The target is the bacterial small ribosomal subunit protein bS20: MANHKSAVKRVRQSEERRQRNRARKSRMKTAIKALEEAIDARDRELAAEKLNETISIIAKTASKGVIHRNTASRKISRLTRRVNALKAAESA

The starting nanobody, numbered sequentially rather than by an antibody scheme: EVQLVESGGGLVQAGGSLRLSCAASGSISNVLYIGWYRQAPGKQRVVVASIVGGTLELYSNSVKGRFTISRDNAKNTVYLQMNSLKPEDTAVYYCWLLTYSINQYWGQGTQVTVSS

This is the structural model for those sequences.
Amino acid sequence: MANHKSAVKRVRQSEERRQRNRARKSRMKTAIKALEEAIDARDRELAAEKLNETISIIAKTASKGVIHRNTASRKISRLTRRVNALKAAESA
Amino acid sequence: EVQLVESGGGLVQAGGSLRLSCAASGSISNVLYIGWYRQAPGKQRVVVASIVGGTLELYSNSVKGRFTISRDNAKNTVYLQMNSLKPEDTAVYYCWLLTYSINQYWGQGTQVTVSS
């Protein structure tokens, strides 16, 4: 059975974990939005730079358990295809 | 599980060239992301160059035009050709691999030192 000190510590640690997870999810959403804006503006150099950063952020968010790995894989793959299509359009 | 081993680091004069290698213990032909990060003293580890989705090559602005990422799938090795090196490129360089199931693997790093 846990004593009072152990229970208080678990509540505090749970609250701190929840705040970190919310911040990680917000950072990921901000990165995705910035990348999507670069893609929509057809800014190929910015989109490439943002894709690198965004992939790292999504992968870290999944490794911390904030989003499911399947969700992370789909987000990365779809964003990569959009950037790849933008680069291919330049060649044409 | 994949193990990554970097090599090719060393001391070089500004303006010189180095080629880094990252040998993987397994196939790299079907991974979501493989590439190079670097960490300068007192700084965070940042991306340098990568290959995404098998074909899309990405570079940070600080190395674009000077560094070239490539790979040899038969040897399960990824390379970073670094030309026109500057003192600012001094860092420990890490290879990073991300699978489609979001498993991440890092190498132990190789030191690159560029003297002025």

All structures and binding outcomes here are computer predictions, not measurements.

What does L32N do to the nanobody's CDR1, where Leu32 rests against target Ile76?

Prediction: Binding is essentially unchanged, and the starting design remains the lead. Asn32 finds no lasting partner, and binder Trp96 loses target Ala59, so these contacts seem dispensable here.

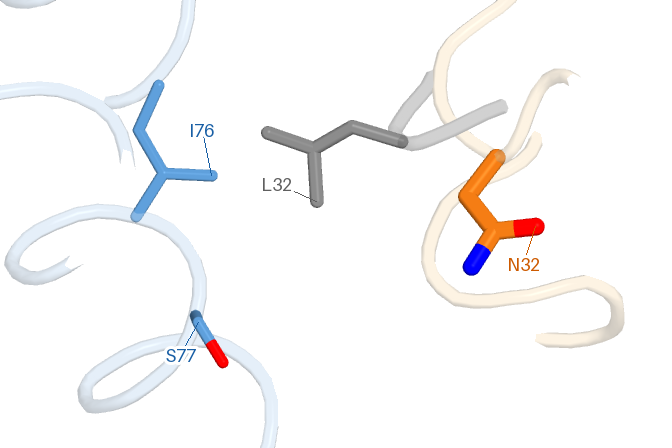
L32N near Ile76 and Ser77, with the old side chain gray, the new one orange and target residues blue. Each close-up shows one of several predicted models, with close polar atoms joined by dashes; a bond that most other predictions lack is treated as absent in the text.

What follows from Y59L in CDR2, where Tyr59 only grazes target Asn52?

Prediction: The variant is predicted to bind more tightly and becomes the current lead. Leu59 has no persistent contact with the target, so the contacts leave the gain unexplained.

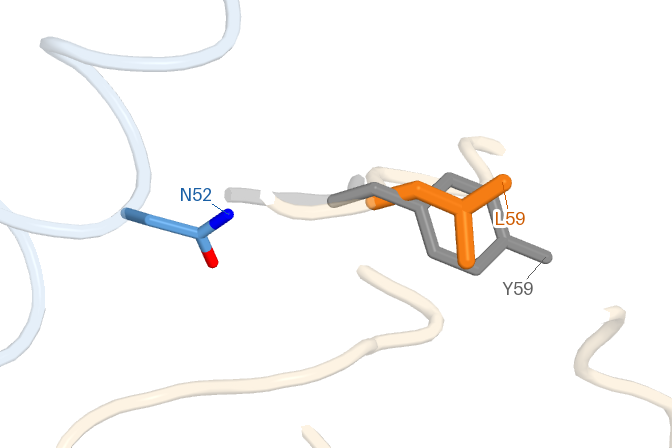
Y59L beside target Asn52.

How does L32I/E57Q fare, given that Leu32 meets target Ile76 and the backbone of CDR2's Glu57 hydrogen-bonds to target Lys87?

Prediction: It is expected to hurt and is dropped. Ile32 keeps Ile76, but Gln57 just brushes Lys87. Removing a negative charge near that lysine may contribute, though the mutations are not separated.

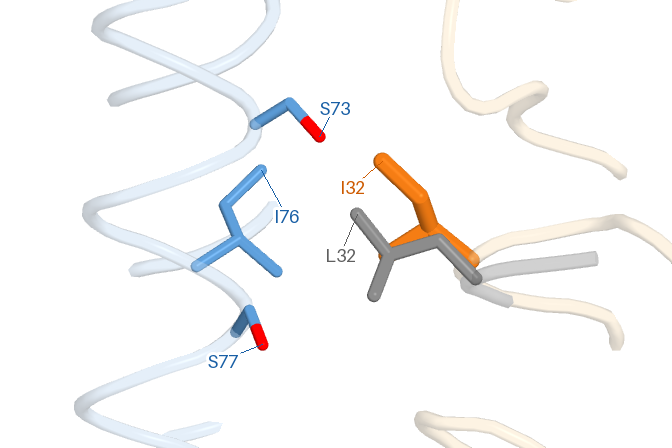
L32I with target Ser73, Ile76 and Ser77.

What about Y33T/L56F? In CDR1, Tyr33 hydrogen-bonds to target Asn52 and leans on Ile55, while CDR2's Leu56 lies against target Val83 and Lys87.

Prediction: Binding is far less likely, by the model, which cannot place the nanobody reliably. Threonine may lack the reach of tyrosine, or phenylalanine may crowd the helix.

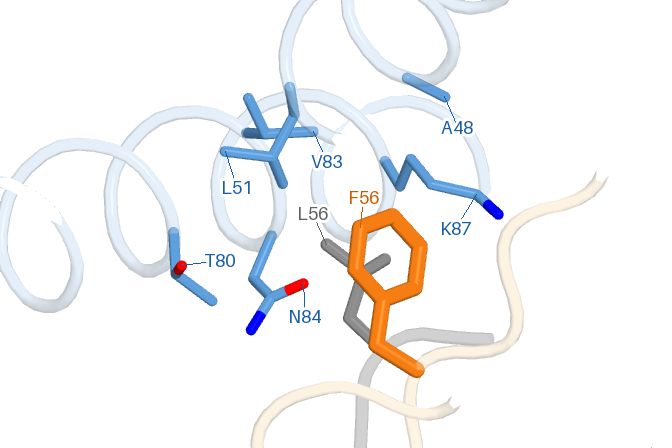
L56F near target Thr80, Val83, Asn84 and Lys87.

How does L32F, an aromatic ring in place of the leucine touching target Ile76, affect binding?

Prediction: This variant is predicted to bind more weakly than the current lead. Phe32 reaches target Thr80 as well as Ile76, so added contact does not guarantee a better fit.

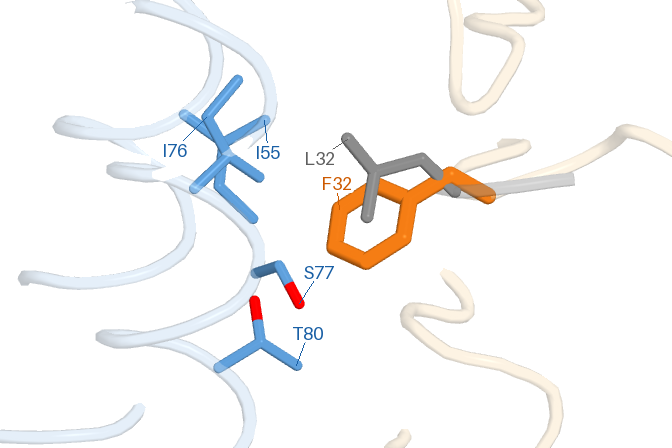
L32F among target Ile55, Ile76, Ser77 and Thr80.

What happens with L56M, where the leucine sits against target Val83 and Lys87?

Prediction: The mutation is computed to be unfavorable and is not kept. Met56 retains Val83 and picks up target Thr80 and Asn84, but gives up Lys87. Branched leucine may suit this patch better than a flexible chain.

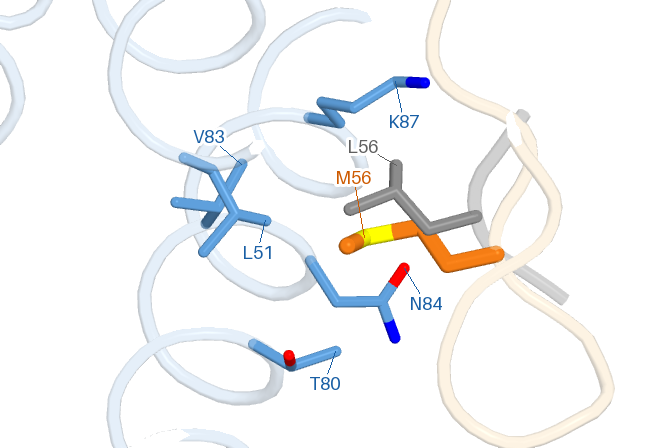
L56M with target Thr80, Val83, Asn84 and Lys87.

What comes of V52S/N103R? CDR2's Val52 touches target Ile55 and Thr80, and CDR3's Asn103 hydrogen-bonds to target Arg69.

Prediction: The pair is predicted to stabilize the complex and forms the new lead. Ser52 only skims Thr80, and Arg103 puts a positive charge near Arg69, normally a liability. However, binder Tyr33 trades its hydrogen bond from target Asn52 to Thr80 and gains Ile76, while framework Lys64 reaches target Glu45. The smaller serine may make room for Tyr33, but neither mutation can be credited alone.

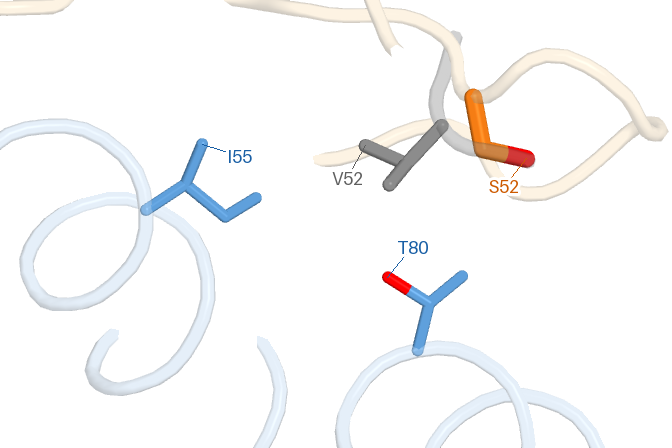
V52S beside target Ile55 and Thr80.

Where does Y33L/I102E take the design? Tyr33 now touches target Ile55 and Ile76 and hydrogen-bonds to Thr80; CDR3's Ile102 nestles among target Ala59, Arg69, Ala72 and Ser73.

Prediction: Much weaker binding is expected, in a different pose. Leu33 meets target Ser73 and Ile76, while Glu102 moves to target Ser56 and forms a salt bridge with Lys60. That ion pair apparently cannot make up for the original fit.

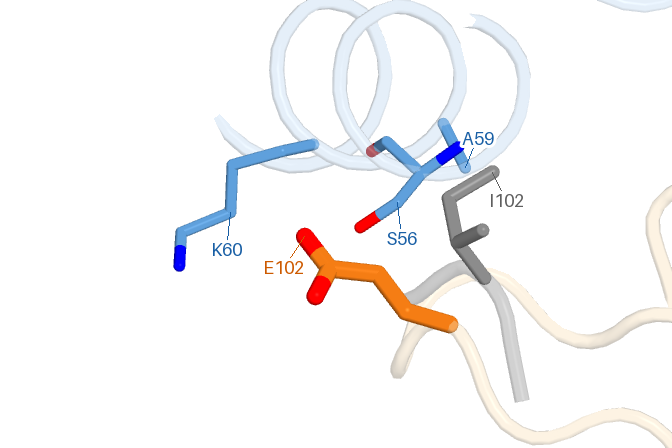
I102E with target Ser56, Ala59 and Lys60, the old binder overlaid on the new pose.

What is the effect of L32Q/L58Y, with Leu32 on target Ile76 and CDR2's Leu58 amid target Ala48, Leu51 and Asn52?

Prediction: It is computed to be highly unfavorable. Gln32 scarcely reaches Ile76, and Tyr58 keeps only Ala48. Binder Tyr33, Leu56 and Glu57 also lose contacts. Since a polar residue at 32 was tolerated earlier, the bulky Tyr58 is the likelier cause.

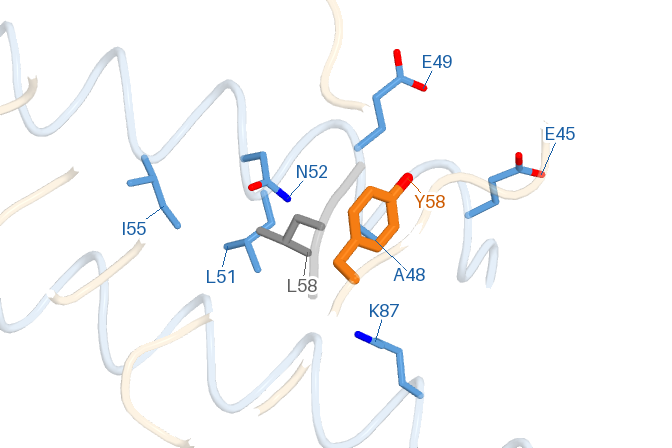
L58Y near target Ala48, Leu51 and Asn52.

How does V31A/L32F play out in CDR1, where Val31 has no regular target partner and Leu32 touches target Ile76?

Prediction: The variant is more likely to bind, by the model, and takes over as the current lead. Ala31 stays out of contact, while Phe32 covers target Ile76 and Ser77. In the framework, Tyr37 gains target Ser56, and Asn61 loses its hydrogen bond to target Glu49. L32F alone was unfavorable in an earlier lead, so its effect may depend on Ala31 or on the intervening V52S/N103R.

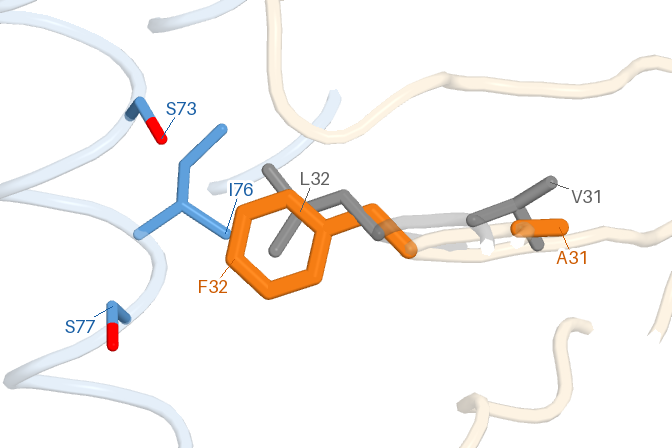
V31A/L32F with target Ser73, Ile76 and Ser77.

What does Y33K do, replacing the tyrosine that lies on target Ile55 and Ile76 and hydrogen-bonds to Thr80?

Prediction: It is expected to hurt badly, and no dependable binding mode emerges. Lysine removes the ring and hydroxyl and brings charge to a largely nonpolar patch. This single mutation points to Tyr33 as an anchor.

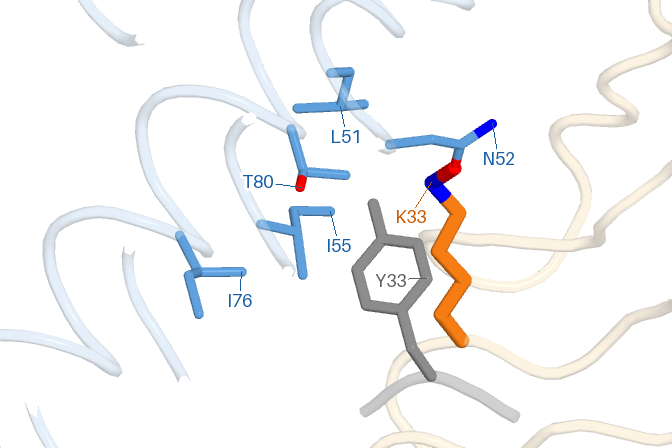
Y33K near target Ile55, Ile76 and Thr80.

How does CDR3 respond to L98V/Y100I? Leu98 lightly contacts target Ile55, Ala59 and Ile76, and Tyr100 makes a backbone hydrogen bond to target Ser73.

Prediction: The complex is predicted to be strongly destabilized. Val98 touches Ala59, but Ile100 disengages, and binder Tyr33 loses its bond to target Thr80 despite some new contacts elsewhere. These beta-branched residues may reshape the loop.

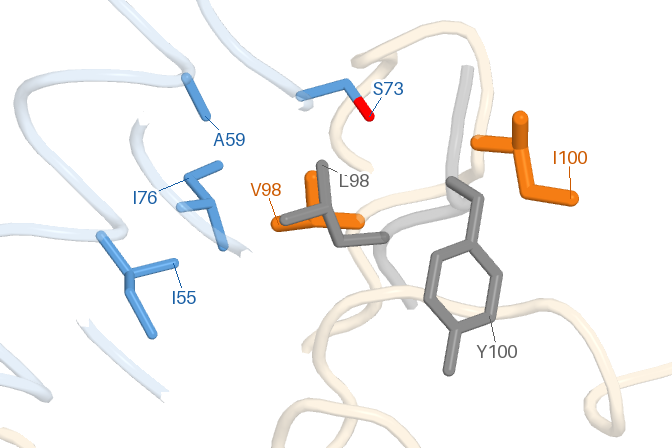
L98V/Y100I with target Ile55, Ala59, Ser73 and Ile76.

What about L58M/I102Y, when Leu58 fits against target Ala48, Leu51 and Asn52, and Ile102 against target Ala59, Arg69, Ala72 and Ser73?

Prediction: This variant is far less likely to bind, by the model, and its placement is uncertain. Both sites may need a particular shape, which methionine or the larger tyrosine could fail to match.

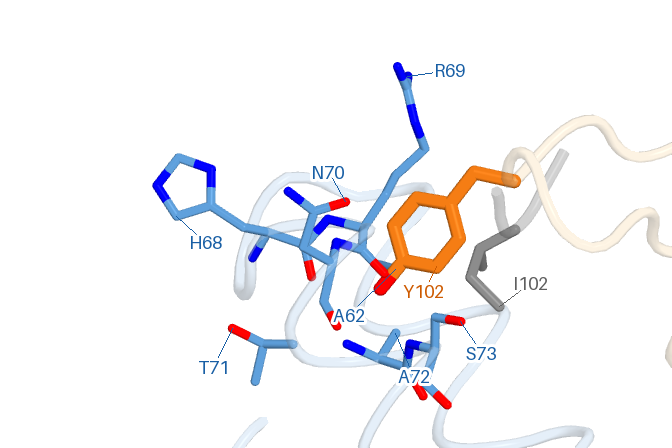
I102Y near target Arg69, Ala72 and Ser73, the variant overlaid on the earlier pose.

How does L58F/I102V fare at those same two sites, enlarging one side chain and trimming the other?

Prediction: Much weaker binding is predicted, with no trustworthy pose. Both replacements are hydrophobic, so nonpolar character alone seems insufficient, though either could be responsible.

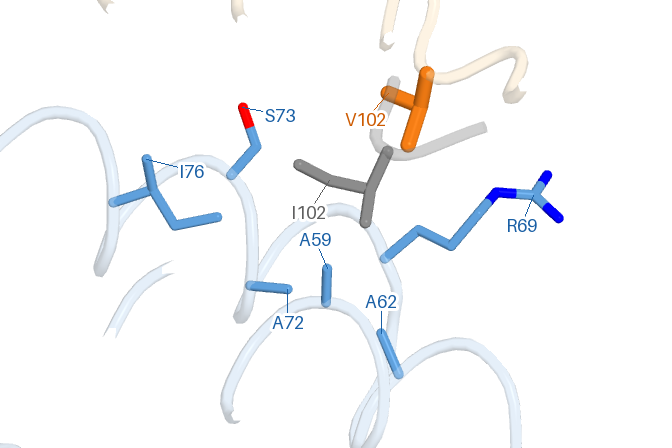
I102V near target Ala59, Arg69, Ala72 and Ser73, the variant overlaid on the earlier pose.

What happens when L58N puts a polar group of similar size against target Ala48, Leu51 and Asn52?

Prediction: The mutation is computed to be very unfavorable. The nanobody shifts, and Asn58 leaves that patch to hydrogen-bond with target Lys87. Binder Tyr37, Leu56 and Asn61 lose contacts, suggesting that leucine's nonpolar fit holds the wider interface in register.

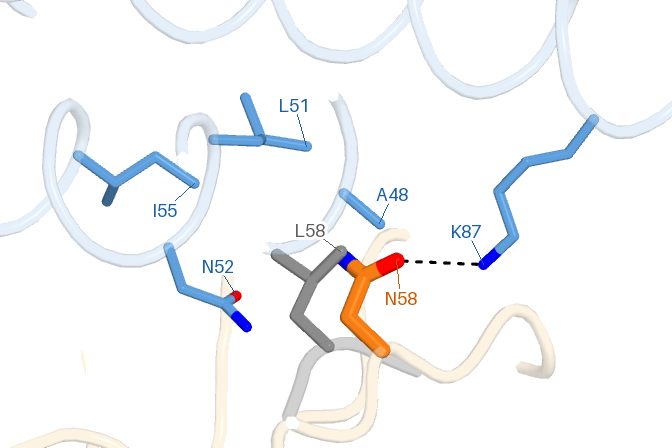
L58N with target Ala48, Leu51, Asn52 and Lys87.

What comes of L58Y/I102Q, which changes both the leucine by target Leu51 and the isoleucine by target Ala72?

Prediction: The pair is expected to hurt greatly, and the model settles on no convincing complex. Tyrosine may be too large for its site, and glutamine too polar for a niche partly lined by alanines.

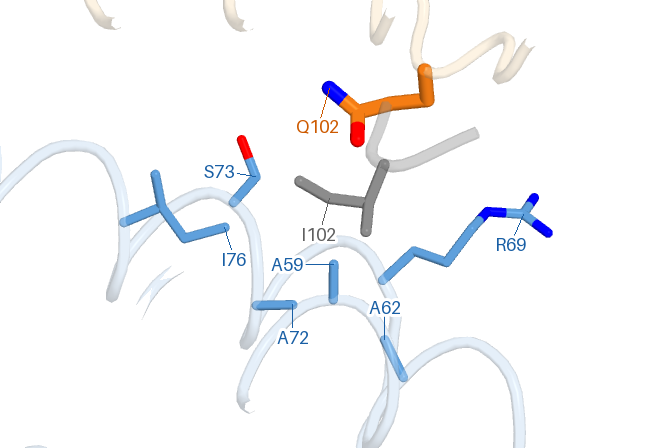
I102Q near target Ala59, Arg69, Ala72 and Ser73, the variant overlaid on the earlier pose.

What does S50A/L58I do in CDR2, where Ser50 hydrogen-bonds to target Asn52 and Leu58 touches that residue along with Ala48 and Leu51?

Prediction: Binding is predicted to be far weaker, and the docking is unreliable. Alanine cannot supply the side-chain hydrogen bond, and isoleucine branches closer to the backbone than leucine. Either could disturb the fit around Asn52.

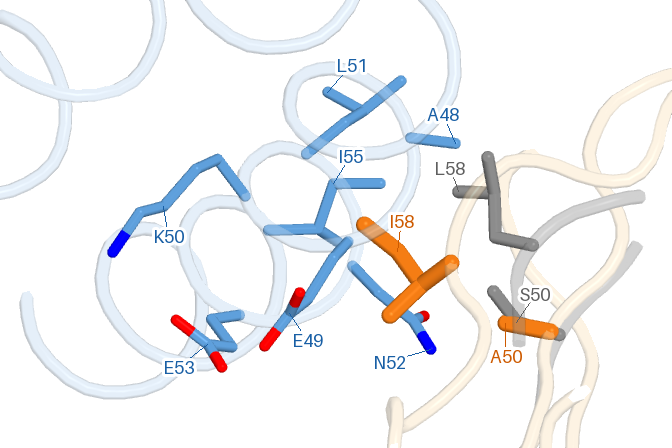
S50A/L58I around target Ala48, Leu51 and Asn52, the variant overlaid on the earlier pose.

How does L58F behave alone, replacing the leucine against target Ala48, Leu51 and Asn52?

Prediction: It is predicted to destabilize the complex severely. The pose shifts and Phe58 retains only Ala48; binder Tyr37 loses target Ser56, and Leu56 loses target Lys87. The ring is probably too bulky, which could also account for the L58F/I102V result.

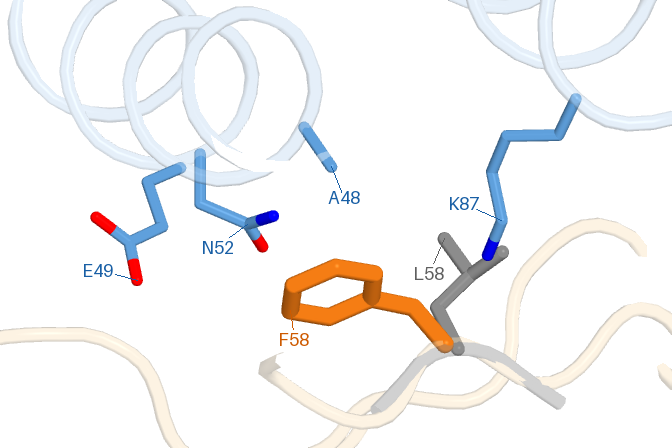
L58F with target Ala48, Glu49, Asn52 and Lys87, the old binder overlaid on the new pose.

What is the effect of L56V/L98I? Leu56 contacts target Val83, Asn84 and Lys87, while Leu98 brushes target Ile55, Ala59 and Ile76.

Prediction: The variant is much less likely to bind, by the model, with no credible pose. Valine may fall short of the helix, or isoleucine may strain CDR3.

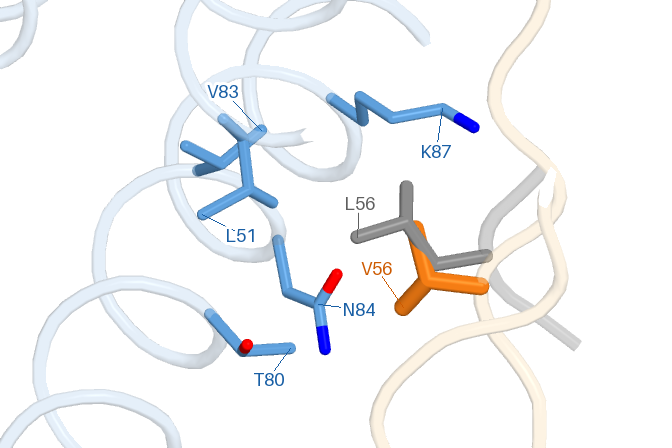
L56V near target Val83, Asn84 and Lys87.

The best design overall carries V31A/L32F/V52S/Y59L/N103R. It is predicted to bind much more tightly than the start, with a confidently modelled interface: EVQLVESGGGLVQAGGSLRLSCAASGSISNAFYIGWYRQAPGKQRVVVASISGGTLELLSNSVKGRFTISRDNAKNTVYLQMNSLKPEDTAVYYCWLLTYSIRQYWGQGTQVTVSS

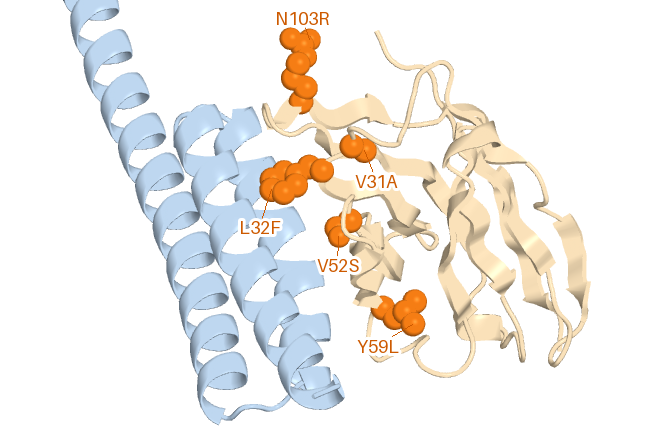
The final complex, with the target pale blue, the binder pale orange and the mutated side chains as orange spheres.

Against these helices of bS20, the predictions favor closely fitting nonpolar side chains supported by hydrogen bonds. The clearest preferences are binder Leu58 against target Ala48, Leu51 and Asn52, and binder Tyr33 across target Ile55 and Ile76, its hydroxyl bonded to Thr80. Leucine is also favored at binder position 56, by target Val83 and Lys87. Binder Ile102 in the Ala59/Ala72 niche of the target, Ser50 bonded to target Asn52, and the CDR3 residues Leu98 and Tyr100 look worth keeping, although they were changed only in pairs.

Position 32 depends on context, with phenylalanine accepted alongside Ala31 and Ser52. The predictions argue against aromatic or polar residues at 58, lysine at 33, and trading a snug nonpolar fit for a new hydrogen bond or salt bridge that displaces the nanobody.